# Nanobody design against a winged helix-turn-helix protein

The target is a winged helix-turn-helix DNA-binding protein from Tepidimonas.

Target sequence: MRPARSTDPWTSHEAADRTAEFAPTQRNRILGMLRLYGPLTPEEISNLLGFEPYAIRKRLPELQKAGLAMPTGEVKPTRSGRHQRVWRAI

Starting nanobody, numbered sequentially along the chain: QVQLVESGGGLVQAGGSLRLSCAASGITLRDAVMAWYRQDPGKQRALVARIGLRDYIKYDDSVKGRFTISRDNAKNTVHLQMNSLKPEDTAVYYCNAVDVDYPEEYWGQGTQVTVSS

The two are predicted to dock like this:
């Protein structure tokens, strides 16, 4: 756990705490969904967990860097018609 | 600890309706992905409908427009409204829950739905 900054207590402290708390929780939930439901696109993960798309886009590369998830090499269309990579748990 | 109890199954004529209910205890629906699955004899369980934490819903194509999944967080229950039933809808229906913080599947004991011609 990182120590909180005290120089801007409501903005810096809350932002740091919320970022540290949200990101590890989000990673755990995303990884759990990949392990249980198998390969999923970011849109499918967002639909299951309710996380904003930008958070999913940040967490999946973090999981990949940690060796816990990776792209399968497949793509699937989103609701808008754009394509997203399919991810799996390692 | 986690218990899922289905109700509302039975025998119904084709074209009729049934409403399945699943009461959950030991798990809070706000933190769970809930689903209904069906099982035909000799086959694996197949997804019928799933409802995520933001109530995003996915249906199997064969039931779209006929079935509706919903949840009641205050009563910790999930429902499957089954309309315009067909004989091919005959199966055992199971309630399924996944806690997003401890991803394990929990299953009810199942409820038989039989649709007669």
């Amino acid at each position: 756990m990182r120590p909180a900054r005290s120089t801007d207590p409501w903005t810096s402290h809350e932002a740091a705490d919320r970022t540290a708390e949200f990101a590890p929780t989000q990673r755990n939930r995303i990884l759990g969904m990949l392990r249980l439901y198998g390969p999923l696109t970011p849109e499918e993960i967002s639909n299951l967990l309710g996380f904003e798309p930008y958070a999913i886009r940040k967490r999946l590369p973090e999981l990949q860097k940690a060796g816990l998830a990776m792209p399968t090499g497949e793509v699937k269309p989103t609701r808008s018609g754009r394509h997203q990579r399919v991810w799996r748990a390692i | 600890q986690v218990q899922l109890v289905e109700s509302g199954g039975g025998l119904v004529q084709a074209g009729g309706s049934l409403r399945l209910s699943c009461a959950a205890s030991g798990i809070t629906l706000r933190d769970a992905v809930m689903a209904w699955y069906r099982q035909d004899p000799g086959k694996q369980r197949a997804l019928v409908a799933r409802i995520g934490l933001r109530d995003y819903i996915k249906y199997d194509d064969s039931v779209k427009g006929r079935f509706t999944i919903s949840r009641d967080n205050a009563k910790n229950t999930v429902h499957l409204q089954m309309n315009s039933l067909k004989p091919e809808d005959t199966a055992v229906y199971y309630c399924n829950a996944v806690d997003v913080d401890y991803p394990e599947e929990y299953w009810g004991q199942g409820t038989q739905v039989t649709v007669s011609s």

All structures and binding effects described here are computed predictions, not laboratory measurements.

## Candidate 1

What happens when the binder's CDR2 changes arginine 54 to tyrosine and tyrosine 56 to isoleucine?

The candidate ranks far worse than the reference, the best design so far, which remains the starting nanobody. There, Arg54 forms a salt bridge with target Glu52 and lies against target Gly50, hydrogen bonding to its backbone, while Tyr56 rests on target Asn47. The variant cannot be placed reliably, so its contacts are unknown.

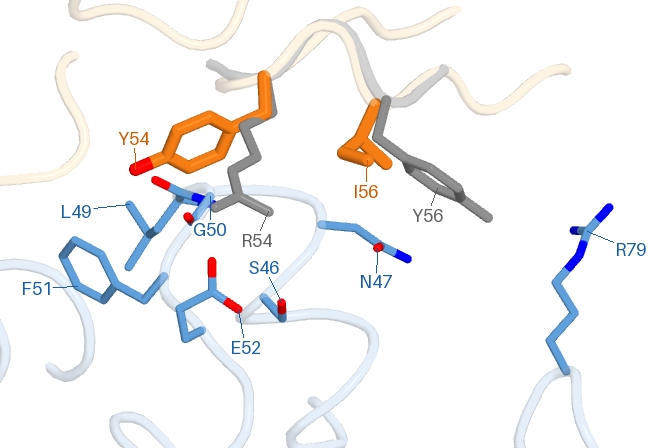
Arginine 54 to tyrosine and tyrosine 56 to isoleucine, overlaid on the reference pose near target Asn47, Gly50 and Glu52, with old side chains gray, new ones orange and target residues blue. These views use one predicted model apiece and draw its polar contacts as dashes; only those that persist from model to model count as bonds in the text.

## Candidate 2

How does the binder fare with arginine 54 to phenylalanine, aspartate 101 to tyrosine and proline 103 to asparagine?

Binding is predicted to weaken greatly, and no dependable pose emerges. In the reference's CDR3, Asp101 pairs with target Arg29 and Pro103 sits on target Gly32. Neutral aromatics at 54 and 101 cannot form either original salt bridge, which may contribute.

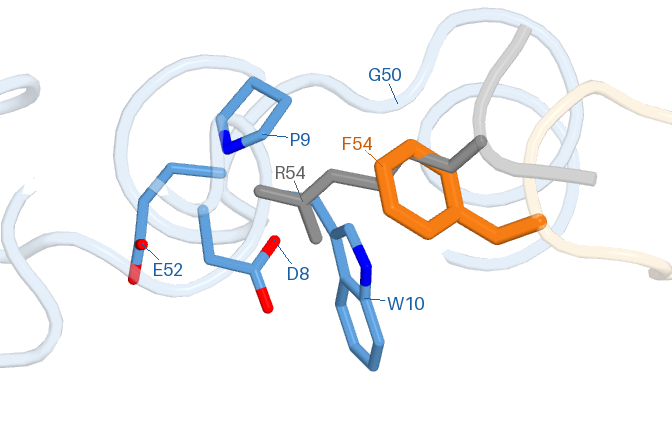
Arginine 54 to phenylalanine, with target Trp10, Gly50 and Glu52.

## Candidate 3

What follows from changing tyrosine 56 to glutamine and valine 100 to glutamate?

The modelled interface deteriorates sharply, leaving the binder's position uncertain. In the reference, Val100 nestles against target Arg29 and Leu49. Glutamate might pair with the arginine, but burying its charge beside leucine could be costly. The ring facing target Asn47 is also gone.

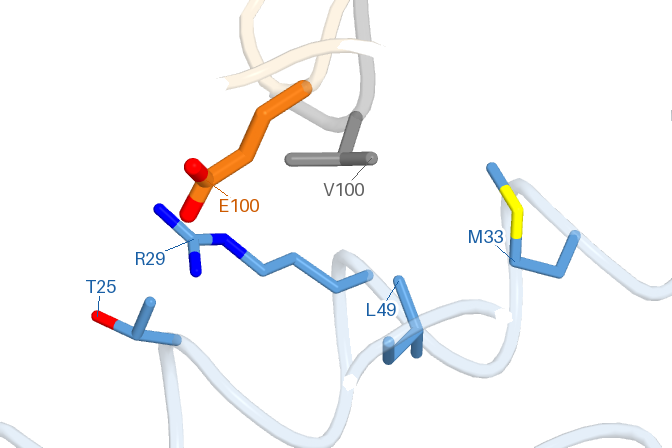
Valine 100 to glutamate, overlaid on the reference pose near target Arg29, Met33 and Leu49.

## Candidate 4

Within CDR3, what is the effect of valine 98 to isoleucine and valine 100 to phenylalanine?

This pair ranks much worse. The reference's Val98 meets target Leu36, and Val100 meets target Arg29 and Leu49, all in helices. Both replacements stay hydrophobic but add bulk, so crowding is plausible, though there is no trustworthy pose to confirm it.

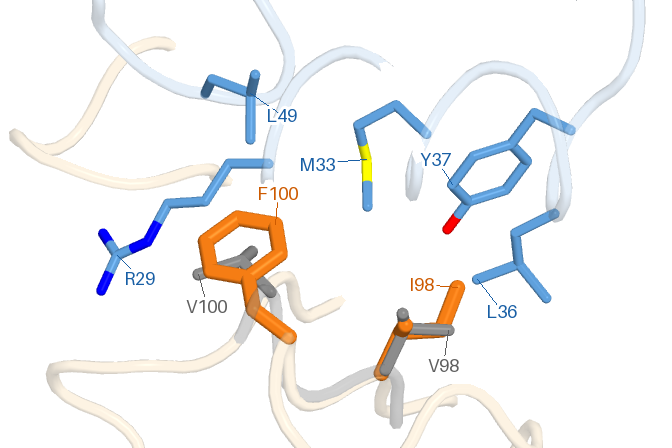
Valine 98 to isoleucine and valine 100 to phenylalanine, with target Arg29, Leu36 and Leu49.

## Candidate 5

How do arginine 50 to lysine and leucine 53 to asparagine, both in CDR2, compare with the reference?

They are predicted to weaken binding severely, with no settled placement. Originally, Arg50 leans on target Tyr37, and Leu53 shares a backbone hydrogen bond with target Leu48. Lysine lacks arginine's flat, ring-friendly end, and asparagine sacrifices hydrophobic surface, so either could matter.

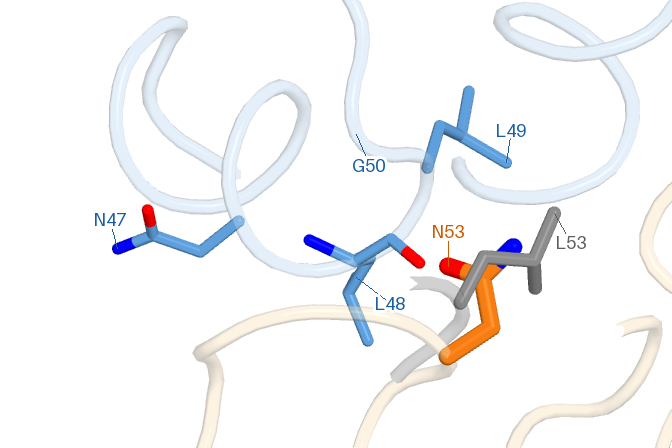
Leucine 53 to asparagine, with target Leu48 and Leu49.

## Candidate 6

What comes of glycine 52 to tyrosine with leucine 53 to threonine?

The ranking is far worse, and the docking is unresolved. The reference's Gly52 only grazes target Asn47 and Leu48. A ring there, or a branched threonine next door, might disturb the close approach that lets the two backbones bond.

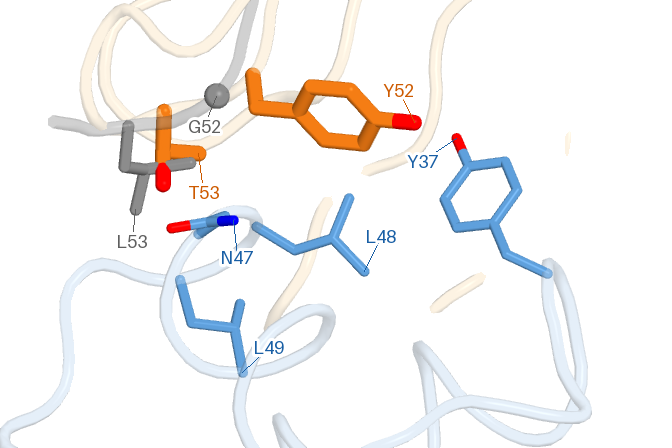
Glycine 52 to tyrosine and leucine 53 to threonine, with target Asn47, Leu48 and Leu49.

## Candidate 7

Where does a binder with leucine 53 to phenylalanine and arginine 54 to proline rank?

It ranks far worse, without a reliable arrangement on the target. Proline cannot reproduce Arg54's side-chain bonds to target Gly50 and Glu52. It also restricts the backbone, perhaps straining the neighboring hydrogen bond from binder position 53 to target Leu48.

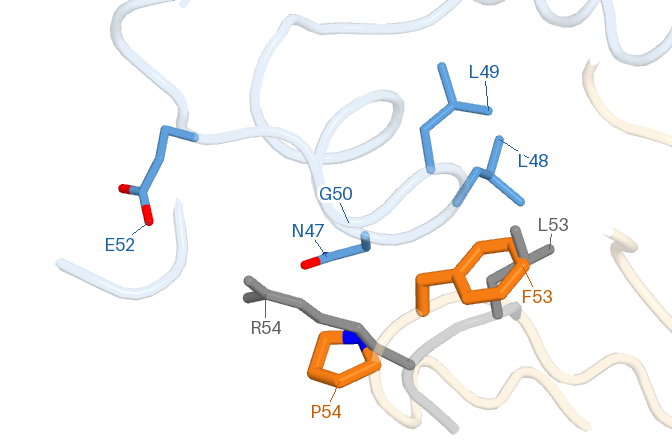
Leucine 53 to phenylalanine and arginine 54 to proline, with target Leu48, Gly50 and Glu52.

## Candidate 8

What do arginine 50 to alanine, arginine 54 to lysine and glutamate 104 to aspartate do together?

The modelled interface deteriorates, and its geometry becomes uncertain. Lysine keeps the positive charge at 54, and Glu104 has no consistent target partner in the reference. Removing the long side chain that covers target Tyr37 is a plausible cause, but is not tested alone.

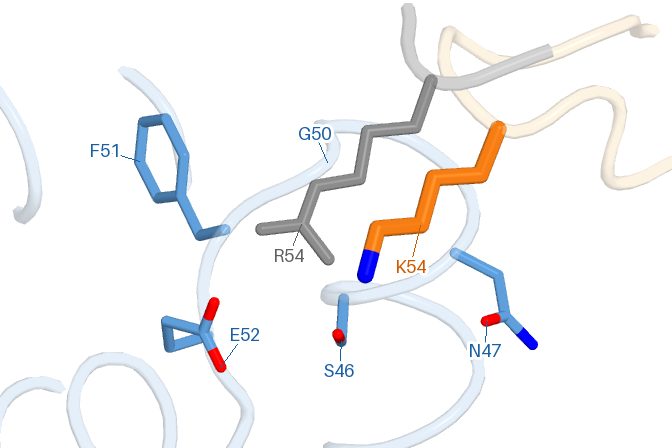
Arginine 54 to lysine, with target Gly50 and Glu52.

## Candidate 9

What results from leucine 29 to valine, arginine 54 to asparagine and tyrosine 56 to phenylalanine?

The candidate ranks better and becomes the reference. Phe56 keeps the contact with target Asn47 and adds target Arg79, whose flat charged group can suit an aromatic ring. Asn54 still rests on target Gly50, but without the hydrogen bond or the salt bridge to target Glu52, so those appear dispensable here. Binder Arg50 loses target Tyr37, while CDR1 position 29 makes no lasting contact before or after.

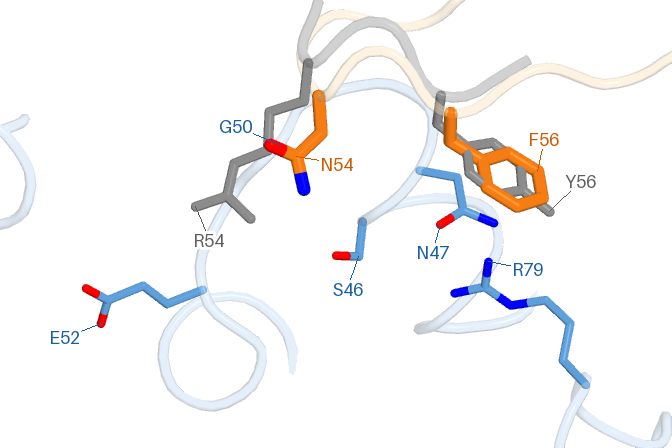
Arginine 54 to asparagine and tyrosine 56 to phenylalanine, with target Asn47, Gly50 and Arg79.

## Candidate 10

How does this reference respond to glycine 52 to tyrosine, phenylalanine 56 to tyrosine and aspartate 101 to glutamine?

Predicted binding weakens greatly, and no credible pose remains. Glutamine removes the charge that pairs with target Arg29, Tyr52 adds bulk near target Leu48, and Tyr56 adds a hydroxyl to the ring facing target Asn47 and Arg79. Their effects cannot be separated.

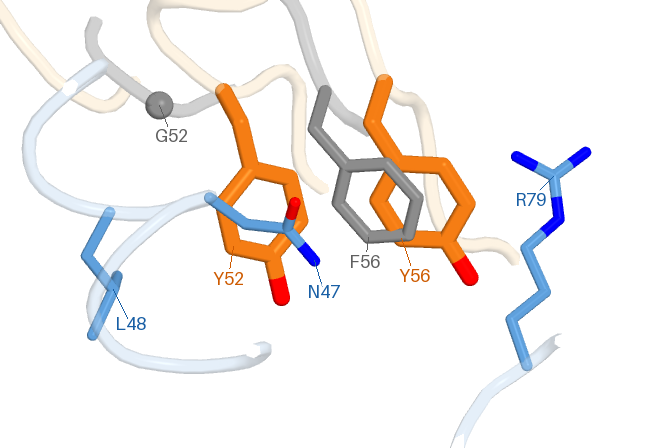
Glycine 52 to tyrosine and phenylalanine 56 to tyrosine, with target Asn47, Leu48 and Arg79.

## Candidate 11

What happens with valine 33 to isoleucine in CDR1 and valine 100 to proline in CDR3?

The modelled interface improves, and both changes carry forward. Ile33 retains target Leu48 and also reaches target Met33, plausibly filling hydrophobic space with its extra carbon. Pro100 stays on target Arg29 but gives up target Leu49, and may steady its loop. Binder Arg50 regains target Tyr37.

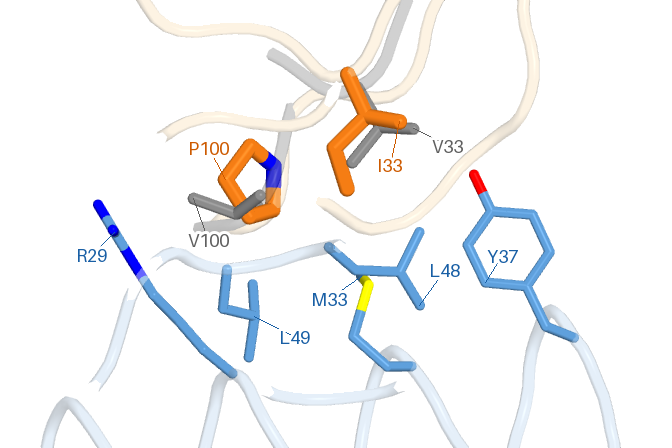
Valine 33 to isoleucine and valine 100 to proline, with target Arg29, Met33 and Leu48.

## Candidate 12

How do isoleucine 33 to arginine and phenylalanine 56 to isoleucine fare?

They rank far worse, with a placement too uncertain to interpret. Arginine puts a long, charged side chain where Ile33 meets the target's nonpolar Met33 and Leu48, a likely mismatch. Position 56 also loses the ring that lies against target Asn47 and Arg79.

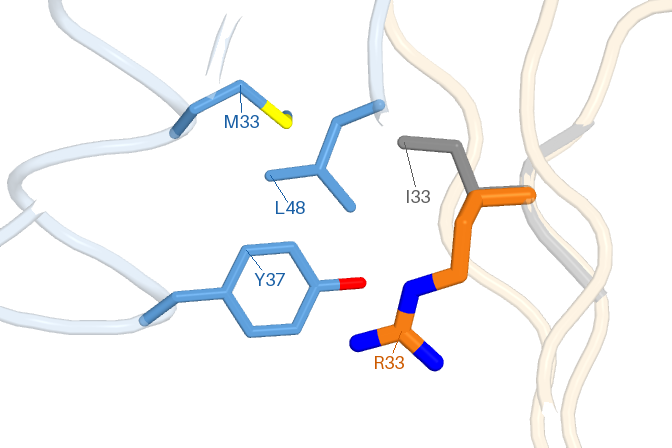
Isoleucine 33 to arginine, overlaid on the reference pose near target Met33, Tyr37 and Leu48.

## Candidate 13

What is the effect of aspartate 55 to glycine in CDR2 and tyrosine 102 to leucine in CDR3?

The pair is predicted to strengthen binding and joins the reference. Neither position consistently touches the target before or after, so direct contacts do not explain this. Elsewhere, binder Asp101 gains a backbone hydrogen bond with target Asn28, and binder Glu105 eases off target Leu36, suggesting that the loops adjust.

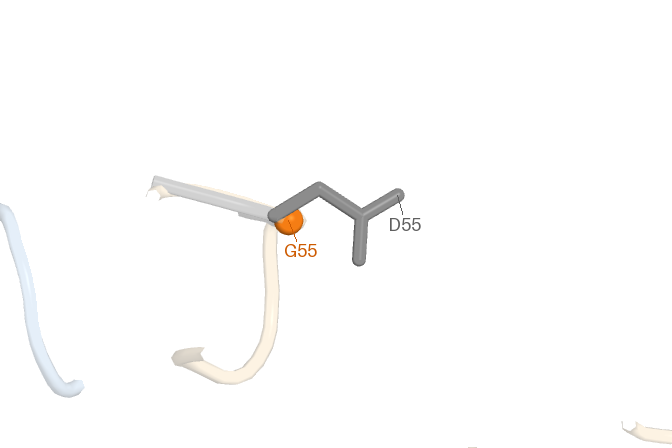
Aspartate 55 to glycine, with no target residue near enough to draw.

## Candidate 14

Where do asparagine 54 to lysine and proline 103 to alanine leave the design?

It ranks better and takes over as the reference. Lys54 lies against target Gly50 and Ala103 against target Gly32, just as their predecessors do. Small alanine should fit closely against a helical glycine, but the unchanged contacts leave the gain unexplained.

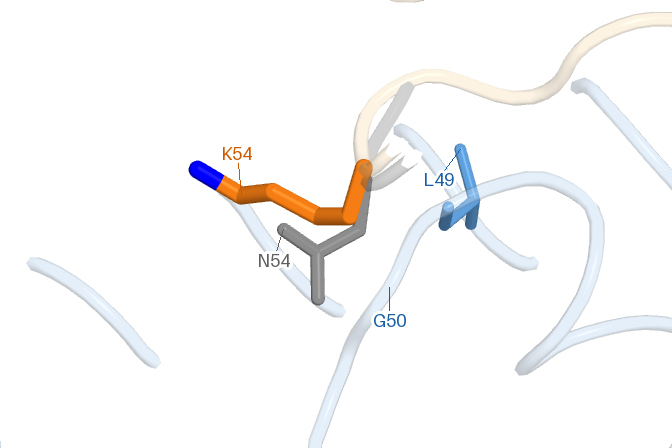
Asparagine 54 to lysine, with target Leu49 and Gly50.

## Candidate 15

What follows from glycine 52 to threonine and phenylalanine 56 to methionine?

The modelled interface deteriorates sharply, and the binder shifts. Thr52 presses on target Leu48, Leu49 and Gly50, while Met56 trades target Asn47 and Arg79 for Gly50. Binder Leu53 loses its backbone bond to target Leu48 and its contact with target Leu49, and Arg50 leaves target Tyr37. The new packing seems to displace more useful interactions.

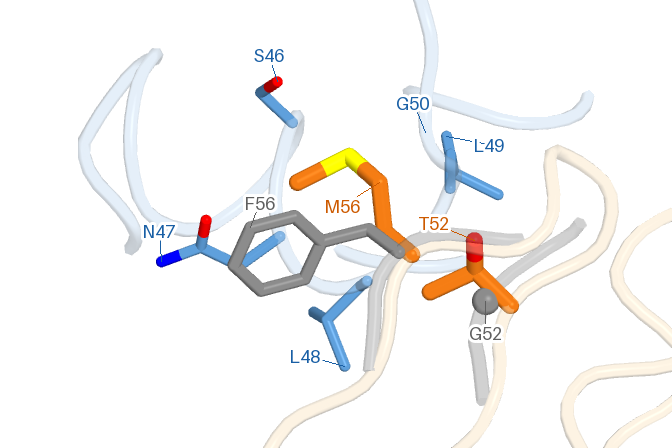
Glycine 52 to threonine and phenylalanine 56 to methionine near target Asn47, Leu48 and Gly50, with the reference overlaid on the new pose.

## Candidate 16

What if glycine 52 to tyrosine accompanies phenylalanine 56 to methionine?

This also ranks far worse. Tyr52 settles against target Asn47 and Leu48, Met56 keeps target Asn47 but loses Arg79, and binder Ile33 parts from target Met33. The backbone bond between Leu53 and target Leu48 again disappears. A side chain at 52 may obstruct it, although both candidates also carry Met56.

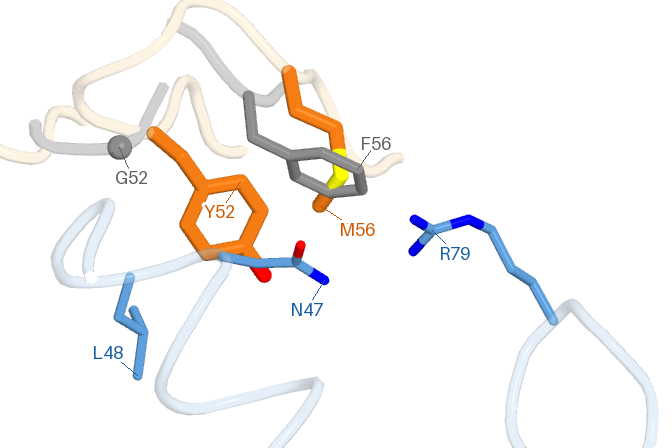
Glycine 52 to tyrosine and phenylalanine 56 to methionine, with target Asn47, Leu48 and Arg79.

## Candidate 17

How do phenylalanine 56 to leucine and glutamate 105 to histidine affect the prediction?

They are predicted to weaken binding. In CDR3, His105 engages target Leu36 and Tyr37, where glutamate only brushes Leu36. However, Leu56 keeps target Asn47 without Arg79, and binder Arg50 loses target Tyr37. The added contacts apparently fail to compensate.

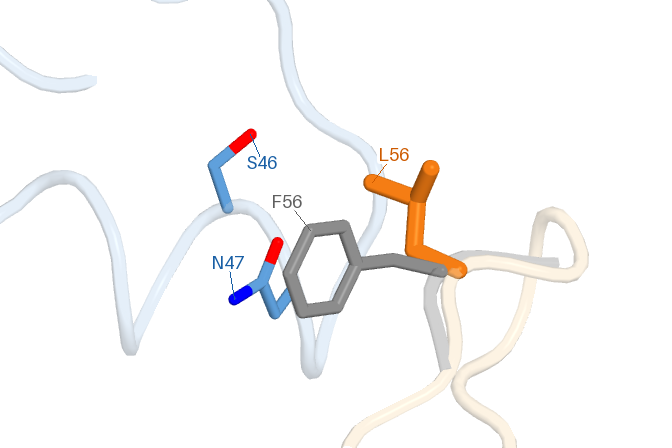
Phenylalanine 56 to leucine near target Ser46 and Asn47, with the reference overlaid on the new pose.

## Candidate 18

What comes of isoleucine 33 to valine and aspartate 101 to phenylalanine?

The candidate ranks worse. Val33 no longer reaches target Met33. Phe101 lies against target Arg29 and Phe51, but the salt bridge and the hydrogen bond to target Asn28 vanish. The binder moves: Leu53's backbone bond switches from target Leu48 to Asn47, Lys54 bonds to target Ser46, and Pro100 leaves target Arg29. The original contacts may help hold the loops in register.

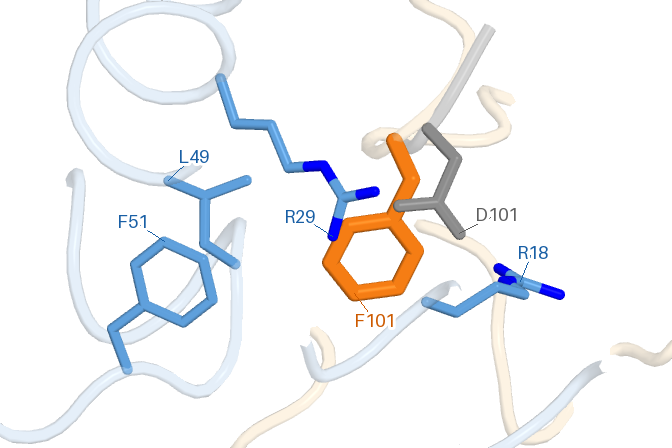
Aspartate 101 to phenylalanine near target Arg29 and Phe51, with the reference overlaid on the new pose.

## Candidate 19

What results from leucine 53 to glutamine and proline 100 to isoleucine?

The modelled interface deteriorates. Gln53 preserves the backbone bond to target Leu48 and the contact with target Leu49, while Ile100 adds target Met33 and Leu49 to Arg29. These contacts do not account for the decline, though greater polarity at 53 or a looser CDR3 might.

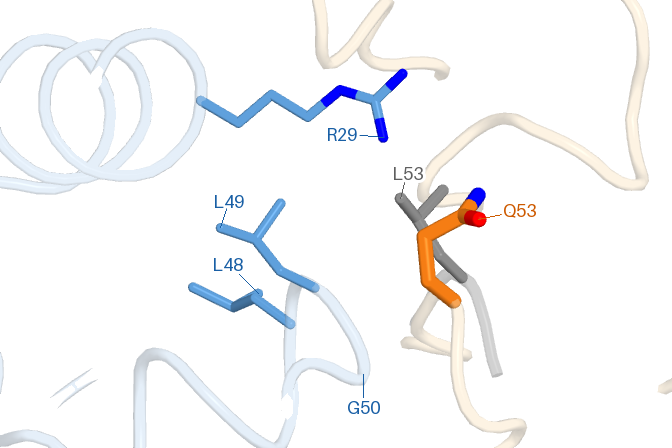
Leucine 53 to glutamine, with target Arg29, Leu48 and Leu49.

## The overall best design

Candidate 14 is the best, ranking far better than the start, with a confidently predicted interface. It differs from the starting nanobody in carrying Val29, Ile33, Lys54, Gly55, Phe56, Pro100, Leu102 and Ala103.

Final sequence: QVQLVESGGGLVQAGGSLRLSCAASGITVRDAIMAWYRQDPGKQRALVARIGLKGFIKYDDSVKGRFTISRDNAKNTVHLQMNSLKPEDTAVYYCNAVDPDLAEEYWGQGTQVTVSS

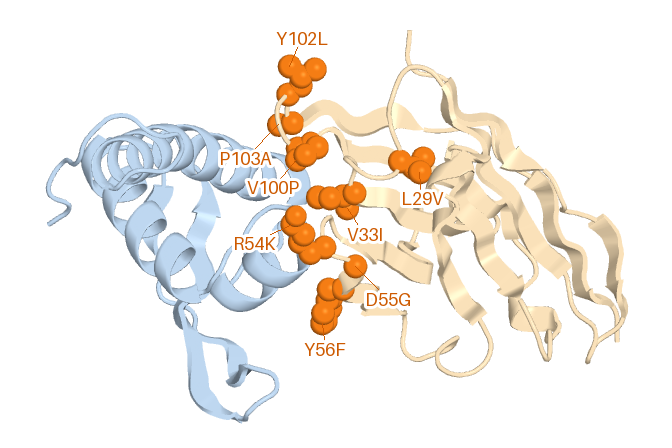
The final complex, with the target pale blue, the binder pale orange and side chains that differ from the start as orange spheres.

## What this target wants from a binder

Because every candidate combines changes, preferences at single positions are inferences. In CDR1, the predictions favor hydrophobic Ile33 against target Met33 and Leu48. In CDR2, they favor long Arg50 over target Tyr37 and Leu48, glycine at 52, and nonpolar Leu53 touching target Leu49 while its backbone bonds to Leu48. Aromatic Phe56 spans target Asn47 and Arg79. Position 54 accepts lysine or asparagine against target Gly50 without needing a salt bridge.

In CDR3, the predictions favor compact Val98, Pro100 and Ala103 against target Leu36, Arg29 and Gly32 respectively, with acidic Asp101 bonding to target Arg29 and Asn28.

They disfavor designs with a side chain at binder position 52, a charge at 33 or 100, extra bulk at 100, or the loss of Arg50, Leu53, the ring at 56 or the acid at 101. Added contacts alone do not ensure stronger predicted binding, especially when the backbone bond to target Leu48 is lost.